# Minibinder swaps against a Pseudomonadota stress responsive protein

Target, a stress responsive protein from Pseudomonadota: MILHIVLFTFKDGYSWQSPAALTAEAKSKDHPSHIQEIIAWMTGRNISDRDIAADFAVAGVFTDQAALQRYRVDPDHHVGATLWAKIATWQIIDIDLSADSCGVEGFHALMAVDSDSQD

Starting minibinder, 90 residues: SSMREKIRMLREAVKNRDAERIFKTLVMIFGNEEGALLKEIFDGESDEEIANIMRTVLNKVDDNASKEELLMALNDVMFKHFGQDYDSIF

The two are predicted to dock like this:
């Protein structure tokens, strides 16, 4: 399984006061209802007051690289990605959850916490 | 109308630089939800810029393009317009 994380930083002139930011956030939250490759999903706004902090995060779990690639090219994802491209820059990390170095027990504990949010 | 007819309508709206008809035709192609998201993406662009962007999009497809092919072409052009390369898609 692959953990795909994206950190967004607003471009100059954009913030959570911007209608465009609310629209991009709403589309990111809606992706699981349209994209079947998504096994688990979370989004969240930054709460840090540090200059090095990003503004928003998305995290998704995918079966493998092929599933992640089908997600990446999905038309629904393309709309969301275009909304973010207008207002933000980003960094990504993809983590192989089957690798011994990733601490699989810790991740399973995080996924168990999220099991109630599917209701 | 067929997808081919809708693409031809979109080409005519672009030729006439008619941003309102461009958006109306995009709603006909993609539906109200996606059409509203595309309108948000273009918000703040002049009618001239919208027409130029859409001309670039329509140069990447022919009249037999699927809805999905048109959307992919639109995303590719818009990423470049916003200073992003499509290869950077998350």
């Amino acid at each position: 399984m692959i953990l795909h994380i994206v950190l967004f930083t607003f471009k100059d002139g954009y913030s959570w006061q911007s209608p465009a930011a609310l629209t991009a956030e709403a589309k990111s939250k809606d992706h699981p209802s349209h994209i079947q490759e998504i096994i688990a999903w979370m989004t969240g706004r930054n709460i840090s007051d540090r200059d090095i902090a990003a503004d928003f995060a998305v995290a998704g779990v995918f079966t493998d690289q092929a599933a992640l690639q089908r997600y990446r090219v999905d038309p629904d994802h393309h709309v969301g990605a275009t909304l973010w491209a207008k207002i933000a820059t980003w960094q990504i990390i993809d983590i192989d959850l089957s690798a011994d170095s990733c601490g699989v027990e810790g991740f399973h504990a995080l996924m168990a916490v999220d099991s109630d949010s599917q209701d | 109308s067929s997808m081919r007819e809708k693409i031809r309508m979109l080409r005519e709206a672009v030729k006439n630089r008619d941003a309102e008809r461009i958006f109306k035709t995009l709603v006909m192609i993609f539906g109200n939800e996606e059409g509203a998201l595309l309108k948000e993406i273009f918000d703040g662009e002049s009618d001239e810029e919208i027409a130029n962007i859409m001309r670039t999009v329509l140069n990447k497809v022919d009249d037999n393009a699927s809805k999905e092919e048109l959307l992919m072409a639109l995303n590719d052009v818009m990423f470049k317009h916003f200073g992003q390369d499509y290869d950077s898609i998350f």

The site is largely helical. Binder helix 3 lies against target A20, T23, K27, V79 and L83, while binder helix 5 follows the target helix from P75 to K86. The binder's C-terminal tail reaches strand residues, including target V6, F8 and W90.

All structures and effects on binding described here are computed predictions, not measurements. Each design is compared with the parent, the best design up to that point. Swaps always refer to binder residues.

## E40R

E40, in helix 3, rests against target A20, T23 and L83 and has a backbone hydrogen bond with K86. Arginine brings a large predicted loss, and the model cannot place the binder confidently. A longer, positive side chain may be unwelcome so near target K86.

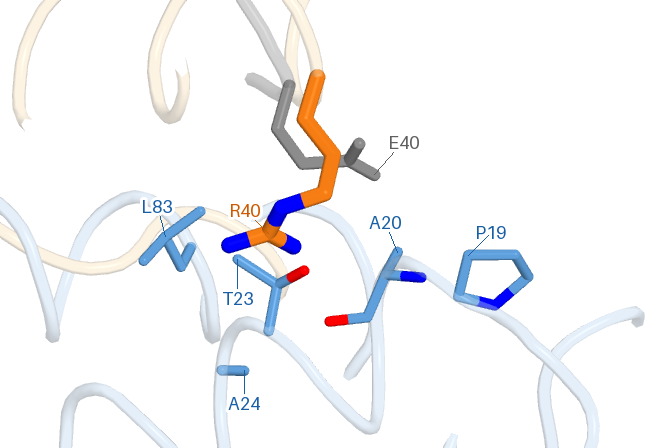
E40R overlaid on the parent's pose near target A20, T23 and L83, with the old side chain gray, the new one orange and target residues blue. Each close-up shows one of several predicted models, with close polar atoms joined by dashes; some don't hold up in repeat predictions, and the text doesn't count them.

## S88Y

S88, in the tail, makes a backbone hydrogen bond with target W90. The tyrosine design scores far below the parent and has no reliable docked arrangement. With no contacts to inspect, one guess is that the ring is too bulky for the tail to settle.

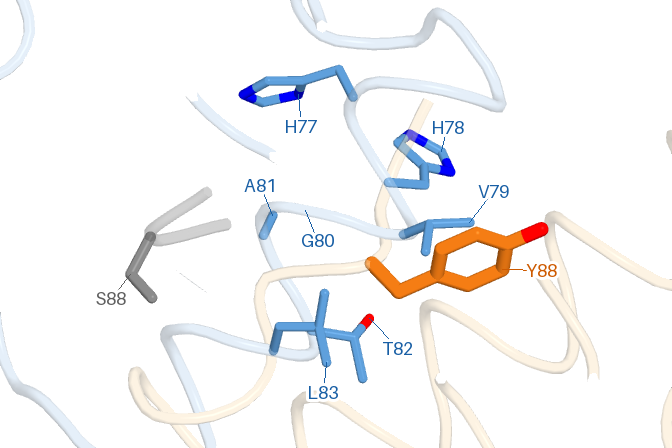
S88Y overlaid on the parent's pose, with target residues H77 to L83.

## F79M

F79, in helix 5, lies against target A81, T82, A85 and W90. With methionine, the modelled interface improves, and F79M is carried forward.

M79 keeps all four partners. Elsewhere, binder E40 gains a salt bridge with target K86, while binder I41 and Q84 each lose a hydrogen bond. A flexible hydrophobic chain may fit this patch more easily than a rigid ring, letting the helices settle differently.

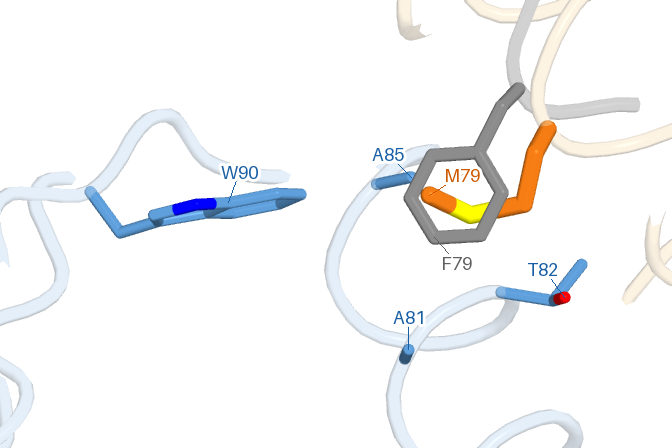
F79M with target A81, T82, A85 and W90.

## F82Y

Binder F82, in helix 5, touches target T82, A85 and K86 and has a backbone hydrogen bond with K11. Tyrosine comes out behind in the prediction. It keeps the bond and the contacts with A85 and K86 but loses target T82, suggesting that the added hydroxyl shifts a ring that already fits well.

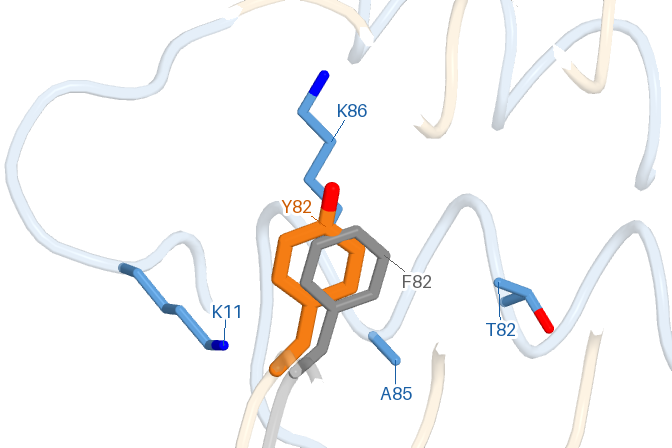
F82Y with target K11, T82, A85 and K86.

## I89E

I89, in the tail, sits against target H77, H78 and A81, with a backbone hydrogen bond to R72. Glutamate is predicted to destabilize the complex severely.

E89 forms a salt bridge with target R72 but gives up all the isoleucine's packing. Binder E40 also loses its salt bridge and its contacts with target A20 and L83. An exposed charge pair is probably poor compensation for hydrophobic burial.

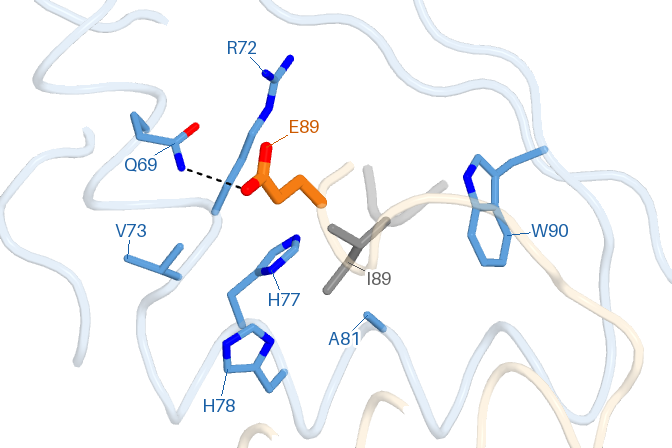
I89E with target R72, H77, H78 and A81.

## E40Q and L71S

E40 touches target A20, T23 and L83 and pairs with K86, while L71, in helix 5, touches target V79. Swapping both makes the modelled interface deteriorate sharply.

Q40 retains only T23 and the backbone bond to K86, and S71 has no lasting contact with the target. Losing the charge or the hydrophobic side chain could each matter, and this design cannot separate them.

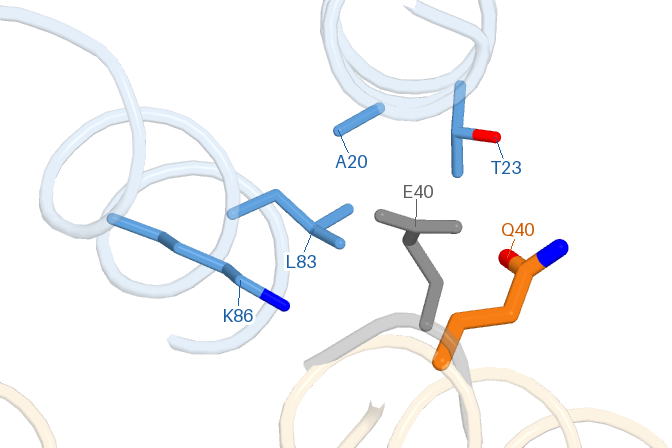
E40Q with target A20, T23, L83 and K86.

## E40A and F90R

Alongside E40, the salt bridge partner of target K86, this design changes F90. That terminal ring nestles among target V6, F8, H77, A81, W84 and W90, with a backbone hydrogen bond to H77.

The result is a large predicted loss, with no dependable placement of the binder. Alanine cannot form the salt bridge, and arginine brings charge to a mostly hydrophobic pocket, so either swap could be responsible.

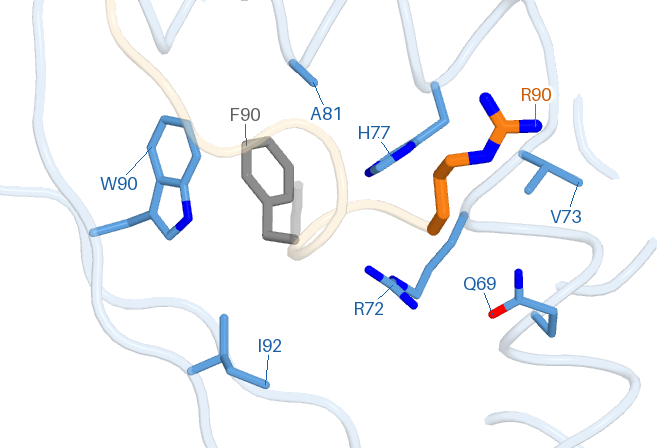
F90R overlaid on the parent's pose near target R72, H77, A81, W90 and I92.

## E68D

E68, in helix 5, touches only target P75. Aspartate scores level with the parent and is not adopted. D68 still reaches P75, so this peripheral contact seems to tolerate a shorter acidic side chain.

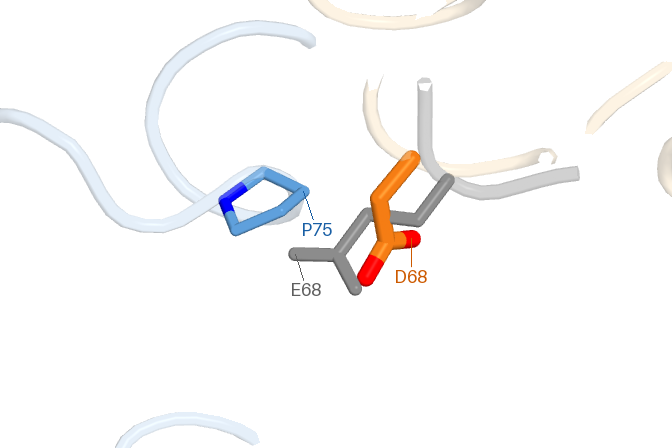
E68D with target P75.

## E34M and L37Y

Both positions are in helix 3. E34 sits near the like charge of target D76, and L37 touches target K27 and V79. The pair yields a predicted gain, and both swaps enter the parent.

M34 replaces the likely repulsion with packing against target V79. Y37 keeps the leucine's partners and adds target T23 and L83. Charge relief and broader coverage are both plausible benefits, but neither swap is tested alone.

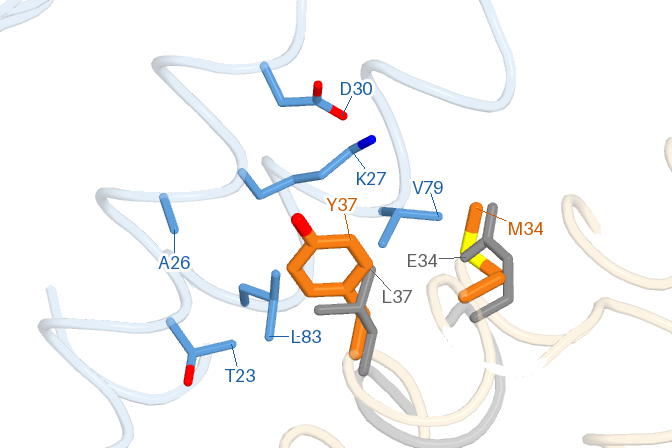
E34M and L37Y with target T23, K27, D30, V79 and L83.

## N75D

N75, in helix 5, lies against target H78 and V79 and hydrogen bonds to T82. Aspartate scores below the parent.

D75 preserves these contacts, but binder M79 loses target T82 and W90. Because the two side chains are so alike in shape, the likely cost is placing a charge in a partly covered spot.

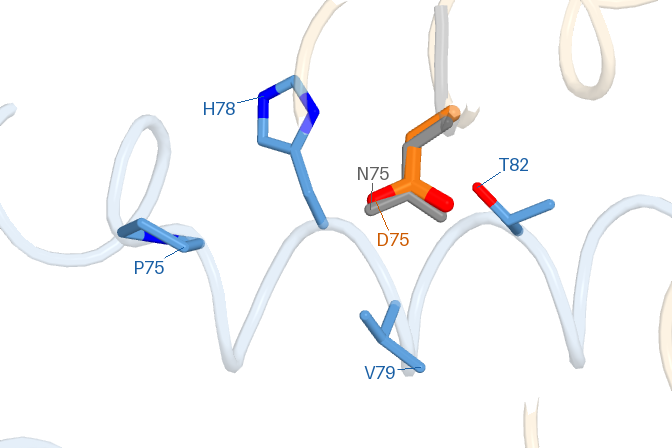
N75D with target P75, H78, V79 and T82.

## E40D and N75Q

This design shortens E40, which spans target A20, T23, L83 and K86, and lengthens N75, which meets target H78, V79 and T82. It comes out far behind in the prediction.

D40 keeps only the backbone bond to K86, suggesting that charge without reach is not enough. Q75 hydrogen bonds to target H78 and leaves V79 and T82, while binder E68, L71 and M72 also shed contacts. The blame cannot be assigned to one swap.

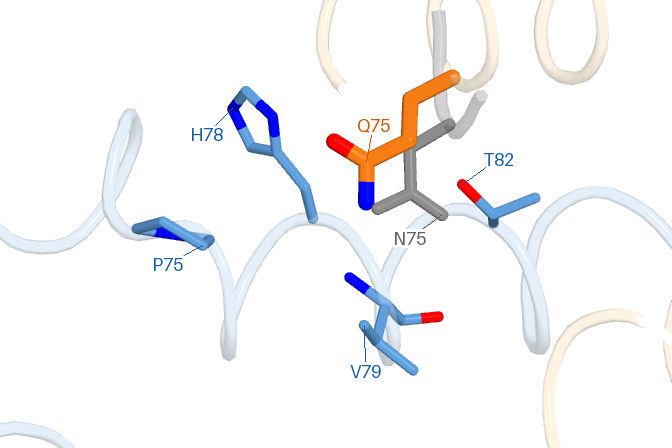
N75Q with target P75, H78, V79 and T82.

## N75T

The parent still has N75 against target H78 and V79, hydrogen bonded to T82. Threonine is predicted to stabilize the complex and is carried forward.

T75 touches only target H78. Binder D87 gains a backbone hydrogen bond with target R72, but binder M79 loses target A81 and T82, and binder M72 loses P75. These contacts do not explain the gain, although a compact, neutral side chain may simply be easier to accommodate.

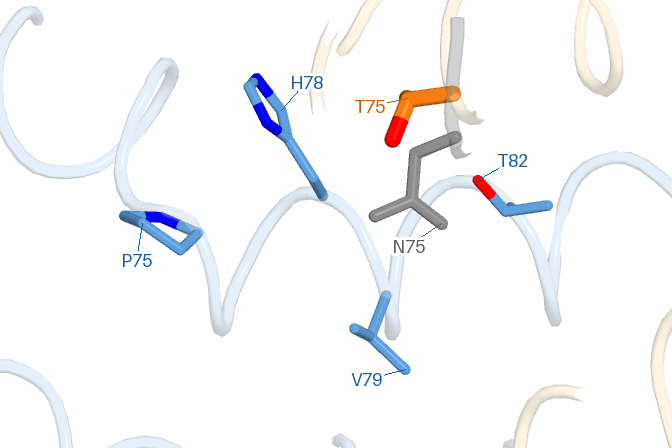
N75T with target P75, H78, V79 and T82.

## E40Q and S88L

E40 still holds its packing and its salt bridge with target K86, and S88 its backbone bond with target W90. The double swap scores far below the parent.

Q40 gains a hydrogen bond to target T23 but loses A20, L83 and the salt bridge. L88 keeps its backbone bond, while its neighbors D87 and I89 lose theirs to target R72. A weaker hold on helix 3 and a disturbed tail may both contribute.

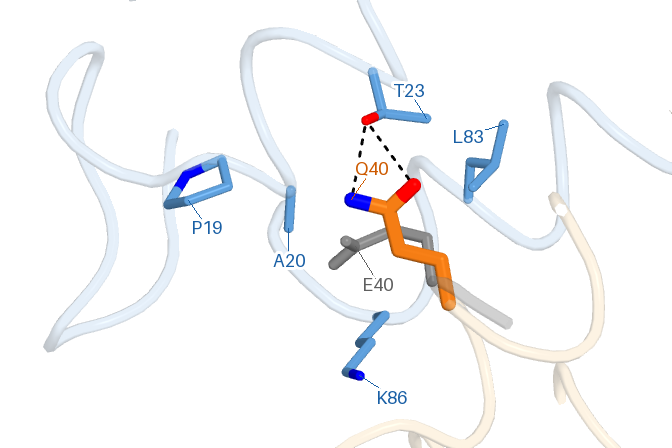
E40Q with target A20, T23, L83 and K86.

## I89L and F90V

I89 lies against target H77, H78 and A81, and F90 fills the pocket lined by target V6, F8, W84 and W90. With both swapped, the modelled interface deteriorates greatly.

L89 loses H78. V90 touches target V6, W90 and I92 and makes a backbone bond with H4, abandoning F8, H77, A81 and W84. Valine is probably too small for the pocket, though the leucine may share the cost.

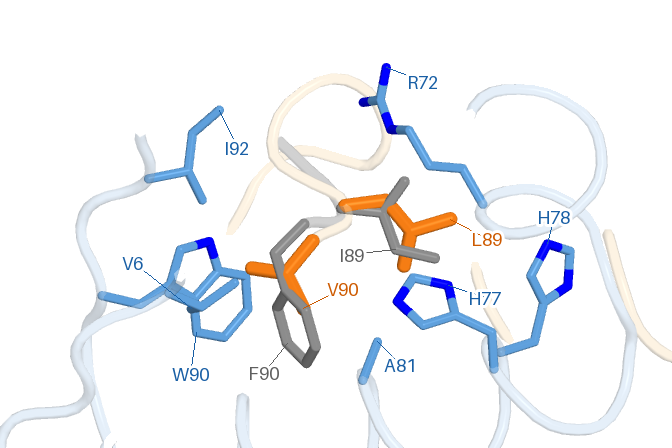
I89L and F90V with target V6, H77, H78, A81, W90 and I92.

## F82L

F82 rests on target A85 and K86, with its backbone bond to K11. Leucine brings a large predicted loss.

L82 keeps the packing but loses the K11 bond, and binder E40 loses its salt bridge with target K86. Taken with the tyrosine result, this suggests that phenylalanine's particular shape helps organize the region around K86.

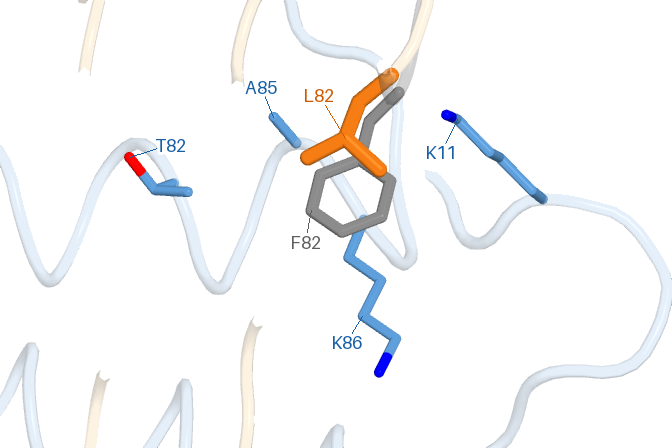
F82L with target K11, T82, A85 and K86.

## T75L

T75 touches only target H78. Leucine leaves the prediction essentially unchanged, so threonine stays.

L75 adds target V79 and T82, and binder M79 regains A81 and T82. However, binder L71 loses target P75, M78 loses T82 and M79 loses W90. The larger side chain seems to redistribute packing without improving it.

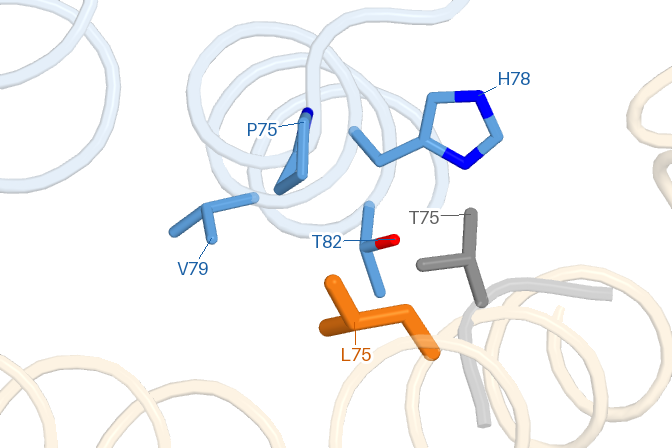
T75L with target P75, H78, V79 and T82.

## D76K

Binder D76, in helix 5, has no persistent contact with the target. Lysine comes out ahead in the prediction and joins the parent.

K76 makes no persistent contact either. Binder I89 now packs against target R72 but loses H78, and both D87 and I89 lose their backbone bonds to R72. The contacts offer no clear explanation, though longer-range electrostatics or lysine's greater helix propensity could play a part.

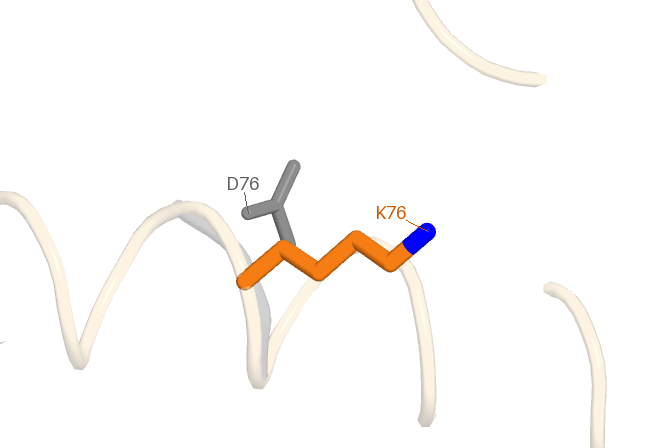
D76K, with no target residue close enough to be drawn.

## T75L with K76 in place

T75, now beside K76, still touches only target H78. In this setting leucine scores below the parent, and threonine is retained.

L75 again reaches target V79 and T82, but binder L71 now loses both target P75 and V79, and binder M78 loses T82. Leucine may gain its contacts at its neighbors' expense, with the balance depending on the surrounding sequence.

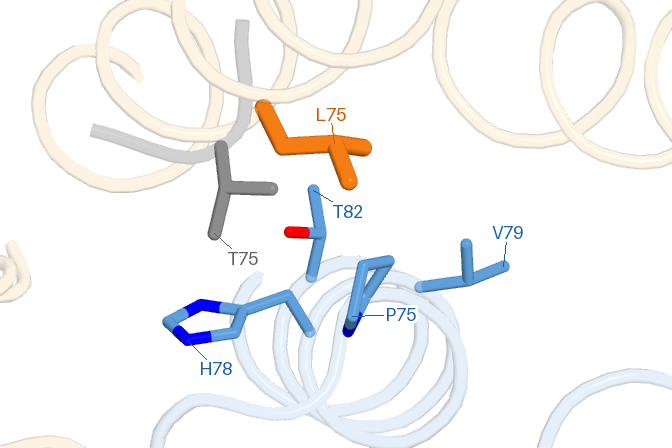
T75L in the K76 parent, with target P75, H78, V79 and T82.

## The resulting design

The best design overall carries E34M, L37Y, N75T, D76K and F79M. It comes out far ahead of the start in the prediction, and its interface is modelled with confidence.

Final sequence: SSMREKIRMLREAVKNRDAERIFKTLVMIFGNEMGAYLKEIFDGESDEEIANIMRTVLNKVDDNASKEELLMALTKVMMKHFGQDYDSIF

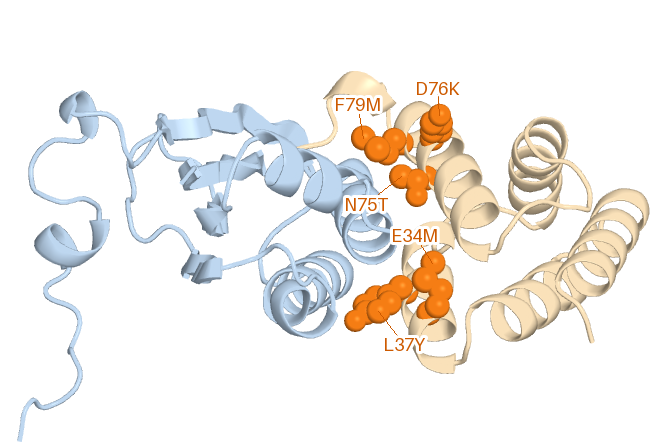
The final complex, with the target pale blue, the binder pale orange and side chains that differ from the start as orange spheres.

## What this target wants

In helix 3, the predictions favor glutamate at binder position 40, long enough to pack against target A20, T23 and L83 and charged to pair with K86. Every design that replaces it suffers a large predicted loss, although only arginine is tested alone. Methionine at 34 and tyrosine at 37 are favored as a pair, covering target V79 and L83 and removing an acid near target D76.

In helix 5, they favor flexible methionine at 79 and phenylalanine at 82, in preference to tyrosine or leucine. Position 75 does best with small, neutral threonine, while aspartate is disfavored and leucine's extra contacts bring no predicted benefit. Lysine is preferred to aspartate at 76 despite making no direct contact, and 68 accepts either acid.

In the tail, they favor keeping small serine at 88, hydrophobic isoleucine at 89 and phenylalanine at 90, in the pocket formed by target V6, F8, W84 and W90. The evidence for position 90 comes only from double swaps. The changes to avoid are added bulk at 88, trading the packing at 89 for a salt bridge, and probably a small or charged side chain at 90.